Side-chain requirements for a nanobody against a bacterial YbhB/YbcL protein

A site built mostly from loops, with tryptophans and prolines lying among acidic and basic residues, asks a binder to cover nonpolar surface without burying unpaired charges. The target here, a bacterial Raf kinase inhibitor-like protein of the YbhB/YbcL family, presents such a site to a nanobody (VHH). All structures and binding outcomes below are predicted by computation, and none is measured.

Target sequence: MSLQLTSTSFEAGGEIPRRHTCEGEDLSPPLAWTGVPEGTESFALIVDDPDAPDPRAPRMTWVHWVLYDLPADVRELPEGVRTLPPGTREGKNDWRRTGYGGPCPPIGRHRYVHKLYALDAVLGDLGTPTKAELEAAMKGHVLARAELVGTYRKSAR

Starting nanobody: QVQLVESGGGLVQAGGSLRLSCAASGFTDDIFYVWWYRQAPGKEREWVAAIAIILNITWYADSVKGRFTISRDNAKNTVYLQMNSLKPEDTAVYYCNVEVFGRGGGKRDYWGQGTQVTVSA

Modelled complex:
């Protein structure tokens, strides 16, 4: 079975509920996964937005959440997770902080790509890596990758 | 307490320029977006320019691209809107809106009181 990433808050391609966004409580979405390959020693999670600032003319990918060294026996993160599974490490989002930052698209409807990686190693303490630094550390270790895409557009002001 | 002070509005002939300022003070949460909105009489409020403070990334509405420039002065915690080649259609009250990275679901944005820009034909 292939690695699959889901949320109970939105379907693949569906709209992310307001409570997970800057217009609500900014709570991380509940995430769950199945189809974990044999040999998995840890997971990494990267959530980013490739449509910034405007999906008609994107200029960058904005990183919303970076986690690594999620334990190999973990199969979910609850909504609004505050206490990460023991051993889990955090990296830097594009607000230059650790932790989840919710959708807050300035223009139009953006995609929020939740990427889960099953790794054949525990990466160990990288400090608080950027997405790019974590991707470099994962190179050669990725057994499987799953995506879950949600969308969001801010209310008119 | 949080304060947003807009200034720099006024009356100008078409083709002229104005520079608006938005001075922010009293914020305990980090500022991550600063927007300029405008509202003409009888029209809905619309955004015209914005800046993501941390990454210094700017974007503009199509109607003002190439004419308006948003910038900031980190030392003074002030954001500017340079408006060049002004048209009568730019006549509006201009508002500064500050979005913050709130902790735990508090207030997420703040509005100034507005500054009038009038562009005569």

Numbering runs sequentially along each chain and follows no antibody scheme. Every change is in the nanobody, and each mutant is made from, and compared with, the best design so far. The starting design cannot be placed on the target with confidence.

1. L55I changes a CDR2 leucine whose contacts are undefined. Predicted target binding is about the same in this mutant, and the starting design is kept. Neither version has a reliable pose, so there are no contacts to interpret.

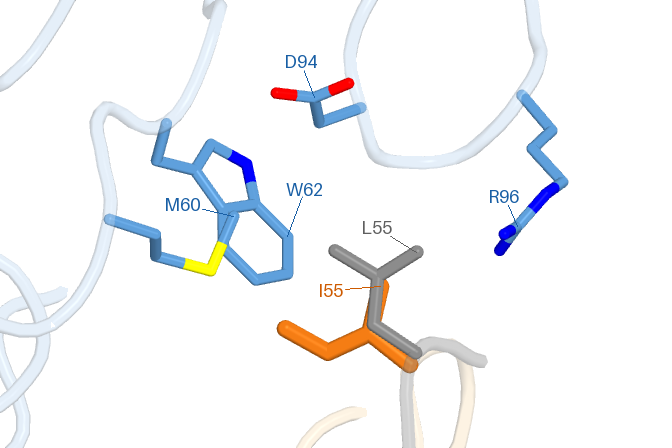
L55I with target Met60, Trp62, Asp94 and Arg96, showing the old side chain in gray, the new in orange and target residues in blue. Throughout, dashed lines are the polar contacts of just the one model drawn; the text counts only contacts that most of the models share.

2. I57L alters another CDR2 residue with no assignable contacts. The sequence containing it is predicted to bind more tightly and is carried forward. A defined complex emerges, with Leu57 against target Pro53 and Met60. Moving the branch point away from the backbone may let the side chain fit this nonpolar patch.

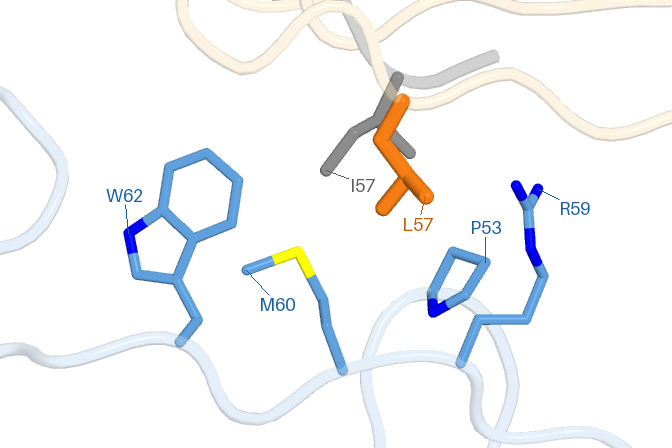
I57L with target Pro53, Arg59, Met60 and Trp62.

3. W59H replaces a CDR2 tryptophan resting on target Pro53, Pro106 and Ile107. The computed consequence for complex formation is a large loss. The pose becomes uncertain, perhaps because the smaller, more polar imidazole cannot span these residues.

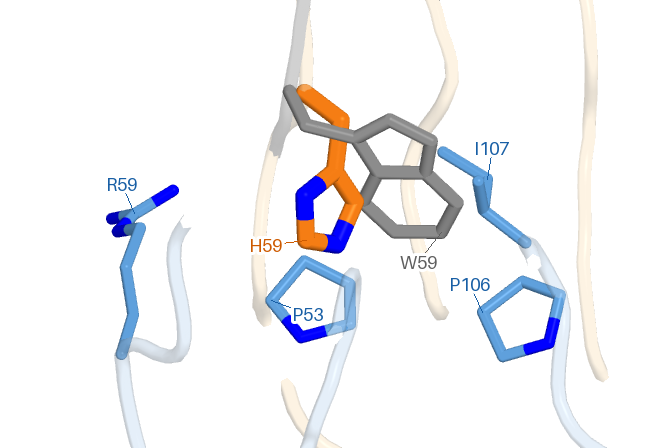
W59H, superposed on the earlier pose, with target Pro53, Arg59, Pro106 and Ile107.

4. F32S removes a CDR1 ring that lies against target Trp95 and Cys104. The modelled interaction suffers greatly, and no dependable complex remains. Serine presumably leaves this nonpolar surface uncovered.

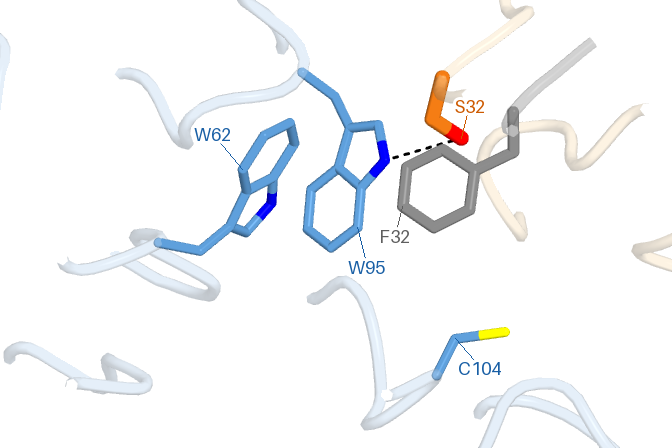
F32S with target Trp62, Trp95 and Cys104.

5. D109N neutralizes a CDR3 aspartate that forms a salt bridge with target Arg157. The prediction is a much worse binder, with no settled placement. Asparagine is similar in size, which points to the lost charge as the cause.

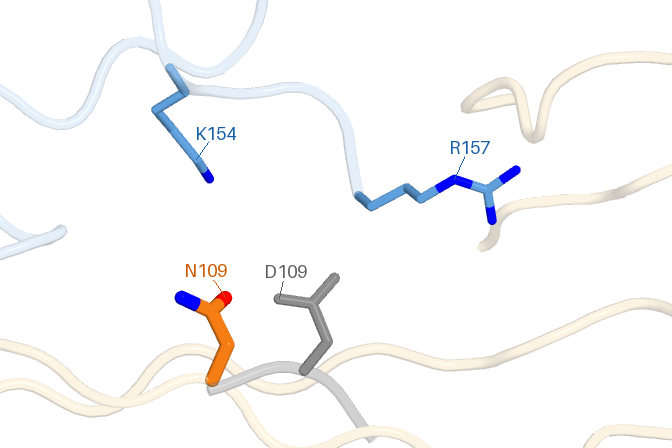
D109N with target Lys154 and Arg157.

6. D109S puts a small hydroxyl side chain in place of the same partner of target Arg157. Predicted binding is sharply diminished, and the pose is again unresolved. Both neutral replacements suggest that hydrogen bonding cannot stand in for the ion pair in this design.

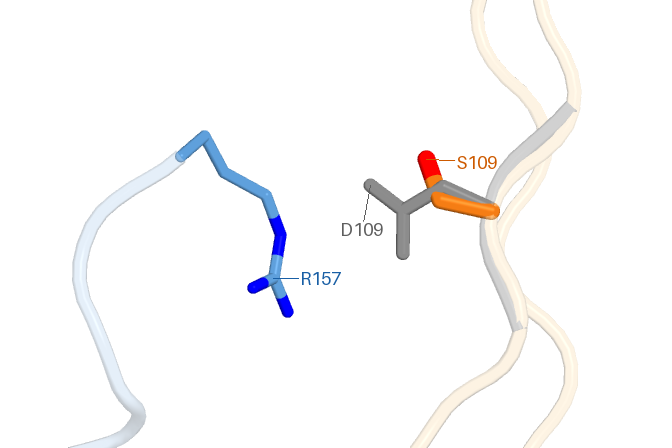
D109S, superposed on the earlier pose, with target Arg157.

7. F32V exchanges the ring on target Trp95 and Cys104 for a short aliphatic group. This sequence is expected to bind far more loosely and has no clear docking position. Since valine fares like serine, the ring's reach or flat face probably matters beyond hydrophobicity alone.

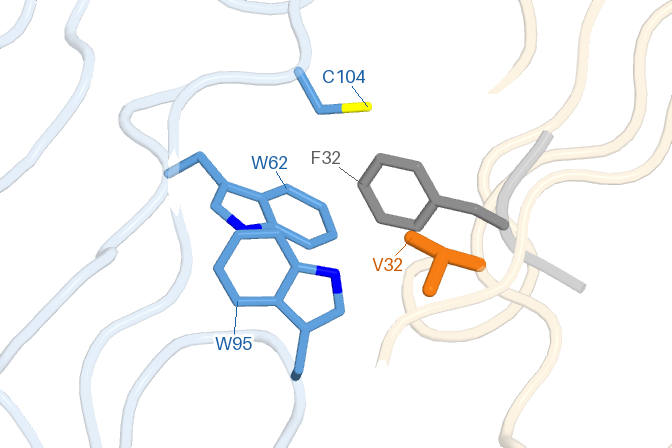
F32V with target Trp62, Trp95 and Cys104.

8. Y33W, G105V and K107E are made together. In CDR1, Tyr33 hydrogen-bonds to the backbone of target Cys104 and touches Pro106. In CDR3, Gly105 grazes target Cys22, Gly24, Glu25 and Asp26, while Lys107 pairs backbones with target Cys22 and lies against Cys22, Glu23 and Lys154. The predicted result is a large loss in complex formation. No trustworthy pose survives; added bulk or a carboxylate near the acidic target loop could be responsible, but the effects cannot be separated.

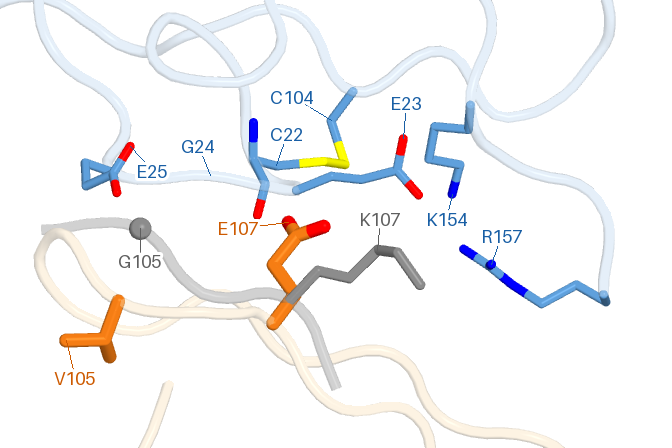
K107E and G105V, superposed on the earlier pose, with target Cys22, Glu23, Gly24, Glu25, Cys104, Lys154 and Arg157.

9. W35F shrinks a CDR1 aromatic that contacts target Pro106. The computed interaction suffers badly, and the nanobody loses its defined position. A phenyl ring may be too small to cover the proline as the indole does.

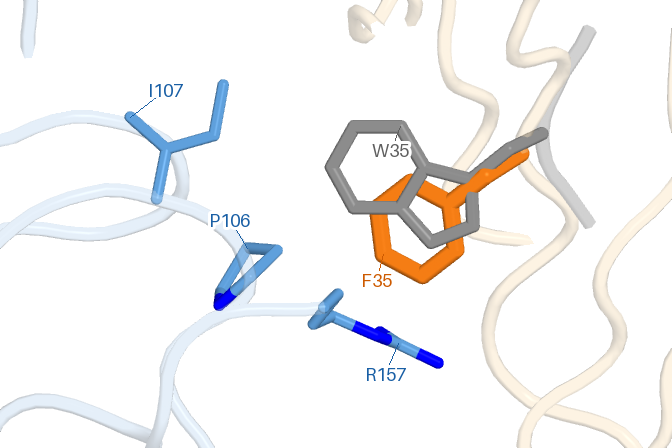
W35F with target Pro106, Ile107 and Arg157.

10. I54R, N56D and K107L are combined. In CDR2, Ile54 contacts target Trp95 and Arg96, with its backbone hydrogen-bonded to the latter, and Asn56 has no lasting partner. Lys107 adjoins target Cys22, Glu23 and Lys154. The mutant is predicted to be a far worse binder and cannot be placed reliably. Repulsion between the new Arg54 and target Arg96 is plausible, although no change is isolated.

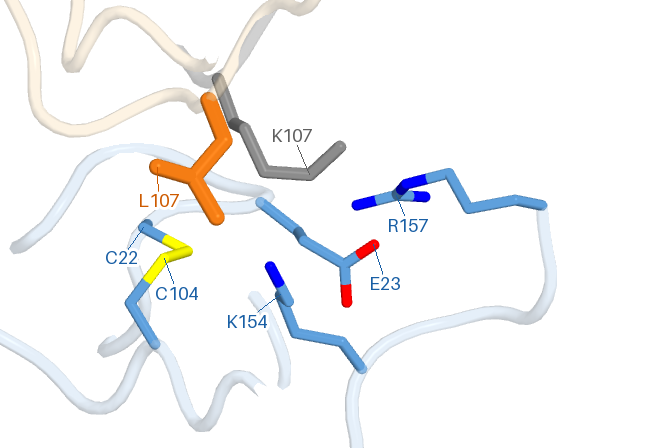
K107L, superposed on the earlier pose, with target Cys22, Glu23, Cys104, Lys154 and Arg157.

11. W59Q substitutes a flexible amide for the indole on target Pro53, Pro106 and Ile107. Modelled binding is greatly diminished, leaving no interpretable interface. As with histidine, the likely deficit is broad nonpolar surface.

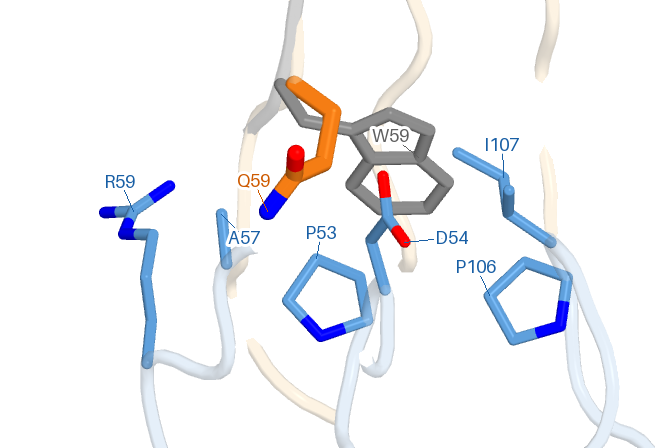
W59Q, superposed on the earlier pose, with target Pro53, Asp54, Ala57, Arg59, Pro106 and Ile107.

12. I54L, W59F and D109N alter, respectively, the contacts with target Trp95 and Arg96, with the target's proline patch, and with target Arg157. The sequence is predicted to bind much more loosely, and its pose is indeterminate. D109N alone produces a large loss, so little can be concluded about the other changes.

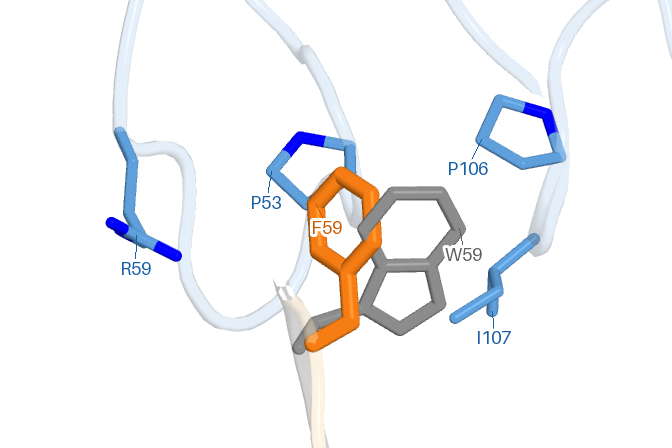
W59F, superposed on the earlier pose, with target Pro53, Arg59, Pro106 and Ile107.

13. D30M replaces a CDR1 aspartate in marginal contact with target Arg97. The computed effect on complex formation is a gain, and D30M joins I57L in the best design so far. Met30 brushes target Trp95. An uncharged side chain may suit the edge of that ring, though so light a contact explains little.

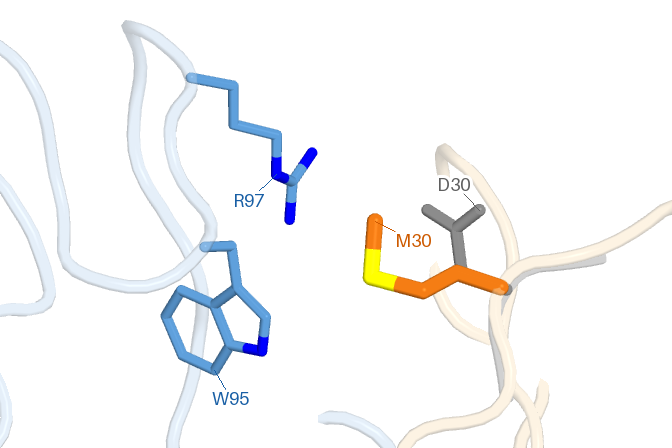
D30M with target Trp95 and Arg97.

14. K107I changes the lysine that lies against target Cys22 and Lys154 and shares a backbone hydrogen bond with that cysteine. The predicted interaction suffers severely, and no credible pose is found. Isoleucine branches at the β-carbon, which may disturb the close backbone pairing.

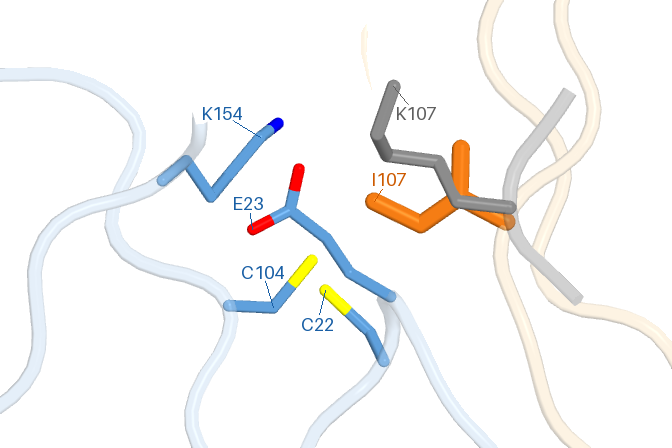
K107I with target Cys22, Glu23, Cys104 and Lys154.

15. M30K introduces a positive charge where methionine skims target Trp95. The mutant is expected to be a much worse binder, and its placement is unclear. Lysine may be repelled by nearby target Arg97, as neither aspartate nor methionine would be.

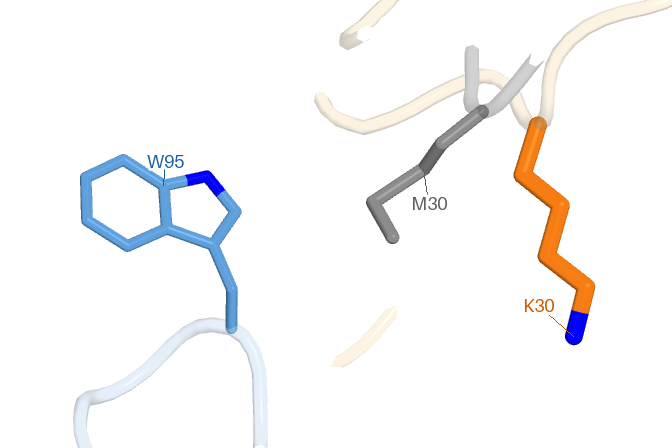
M30K with target Trp95.

16. L55T, G105T and K107R are introduced together. Leu55 contacts target Met60, Trp62 and Asp94, Gly105 grazes the acidic target loop, and Lys107 meets target Cys22 and Lys154. Predicted binding is roughly preserved, and the changes are not kept. Thr55 touches only target Trp62, and Thr105 has no persistent contact. Arg107 retains the lysine's contacts and adds a salt bridge to target Glu23, but sits near the like charges of target Lys154 and Arg157. Nanobody Phe101 trades target Cys104 for Asp26, nanobody Glu99 stops packing against target Arg157, and nanobody Gly106 loses its backbone bond to target Cys22. Gains and losses may cancel.

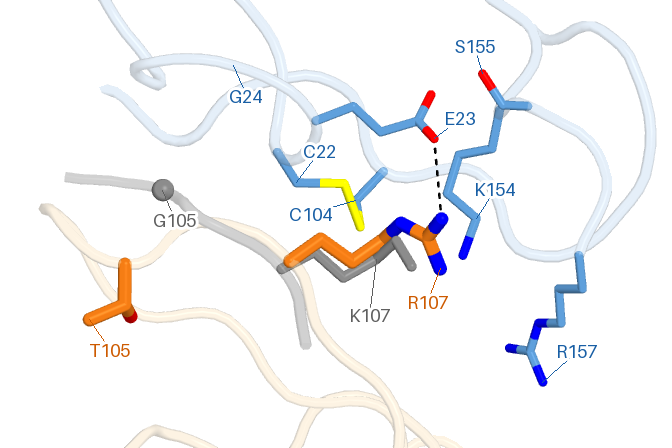
K107R and G105T with target Cys22, Glu23, Gly24, Cys104, Lys154, Ser155 and Arg157.

17. L55V shortens the leucine on target Met60, Trp62 and Asp94. The sequence containing it is predicted to bind far more tightly and becomes the best design so far. Val55 keeps only target Trp62, which nanobody Ile54 now reaches and nanobody Ala52 no longer does. A compact nonpolar residue may let CDR2 settle around this ring. The similarly shaped threonine is polar and is tested only with other changes, while isoleucine is larger and is tested only in a design lacking a defined pose.

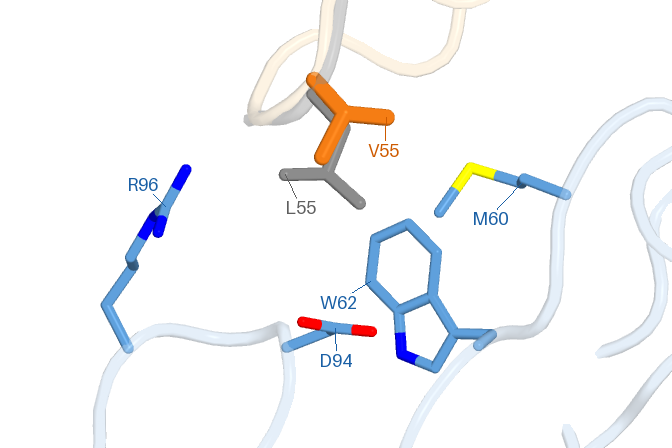
L55V with target Met60, Trp62, Asp94 and Arg96.

18. A52I, G102P and K107L are combined. Ala52 in CDR2 and Gly102 in CDR3 have no consistent contacts, while Lys107 adjoins target Cys22, Glu23 and Lys154. The predicted consequence is a gain in complex formation, and all three are kept. Ile52 reaches target Trp62, and Pro102 stays off the target but may stiffen CDR3. Leu107 keeps the backbone bond and exchanges target Glu23 for Cys104, and nanobody Phe101 gains target Asp26. No single change can be credited, but position 107 apparently needs no positive charge in this setting.

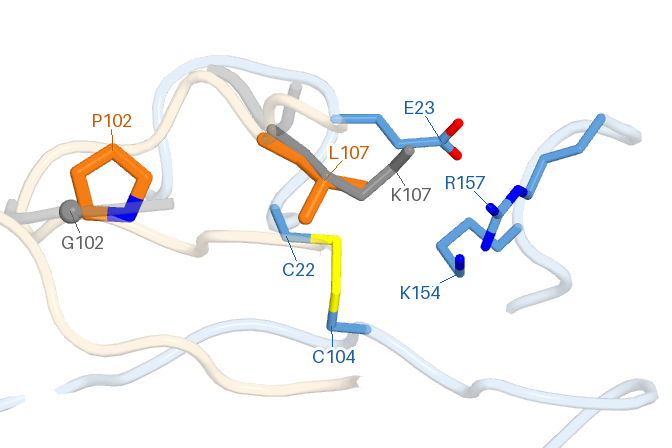
K107L and G102P with target Cys22, Glu23, Cys104, Lys154 and Arg157.

The best design overall carries D30M, A52I, L55V, I57L, G102P and K107L. It has a confidently modelled interface and is predicted to bind far better than the starting nanobody.

Final nanobody: QVQLVESGGGLVQAGGSLRLSCAASGFTDMIFYVWWYRQAPGKEREWVAAIIIIVNLTWYADSVKGRFTISRDNAKNTVYLQMNSLKPEDTAVYYCNVEVFPRGGGLRDYWGQGTQVTVSA

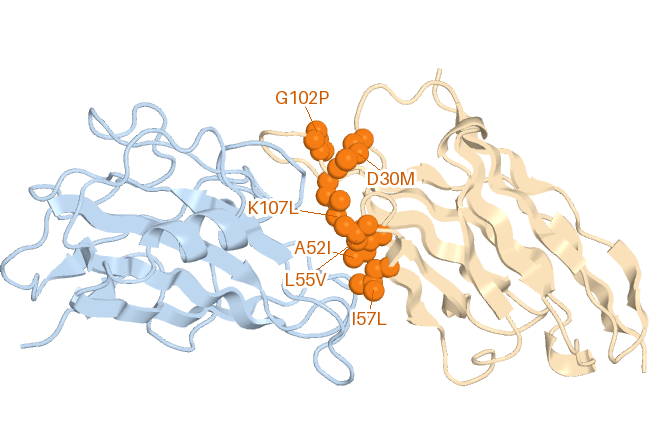
The whole final complex, with the target in pale blue, the nanobody in pale orange and side chains that differ from the start as orange spheres.

The predictions favor large aromatics over the target's nonpolar patches: Phe32 on target Trp62 and Trp95, Tyr33 and Trp35 on target Pro106, and Trp59 across target Pro53, Pro106 and Ile107. Elsewhere in CDR2 they favor aliphatic residues of particular shapes, with Val55 beside Ile52 and Ile54 on target Trp62, and Leu57 on target Pro53 and Met60. Methionine is preferred at peripheral nanobody position 30.

Polar contacts complete the modelled interface. The backbones of nanobody Gly106 and Leu107 pair with the target loop at Cys22, nanobody Glu99 forms salt bridges with target Lys154 and Arg157, and nanobody Tyr37 and Asn97 hydrogen-bond to that arginine. Nanobody Asp109 is favored where tested, although its salt bridge is not among the final contacts. In the binder, the predictions argue against smaller side chains at 32, 35 and 59, neutralizing 109, lysine at 30, and β-branched isoleucine at 107.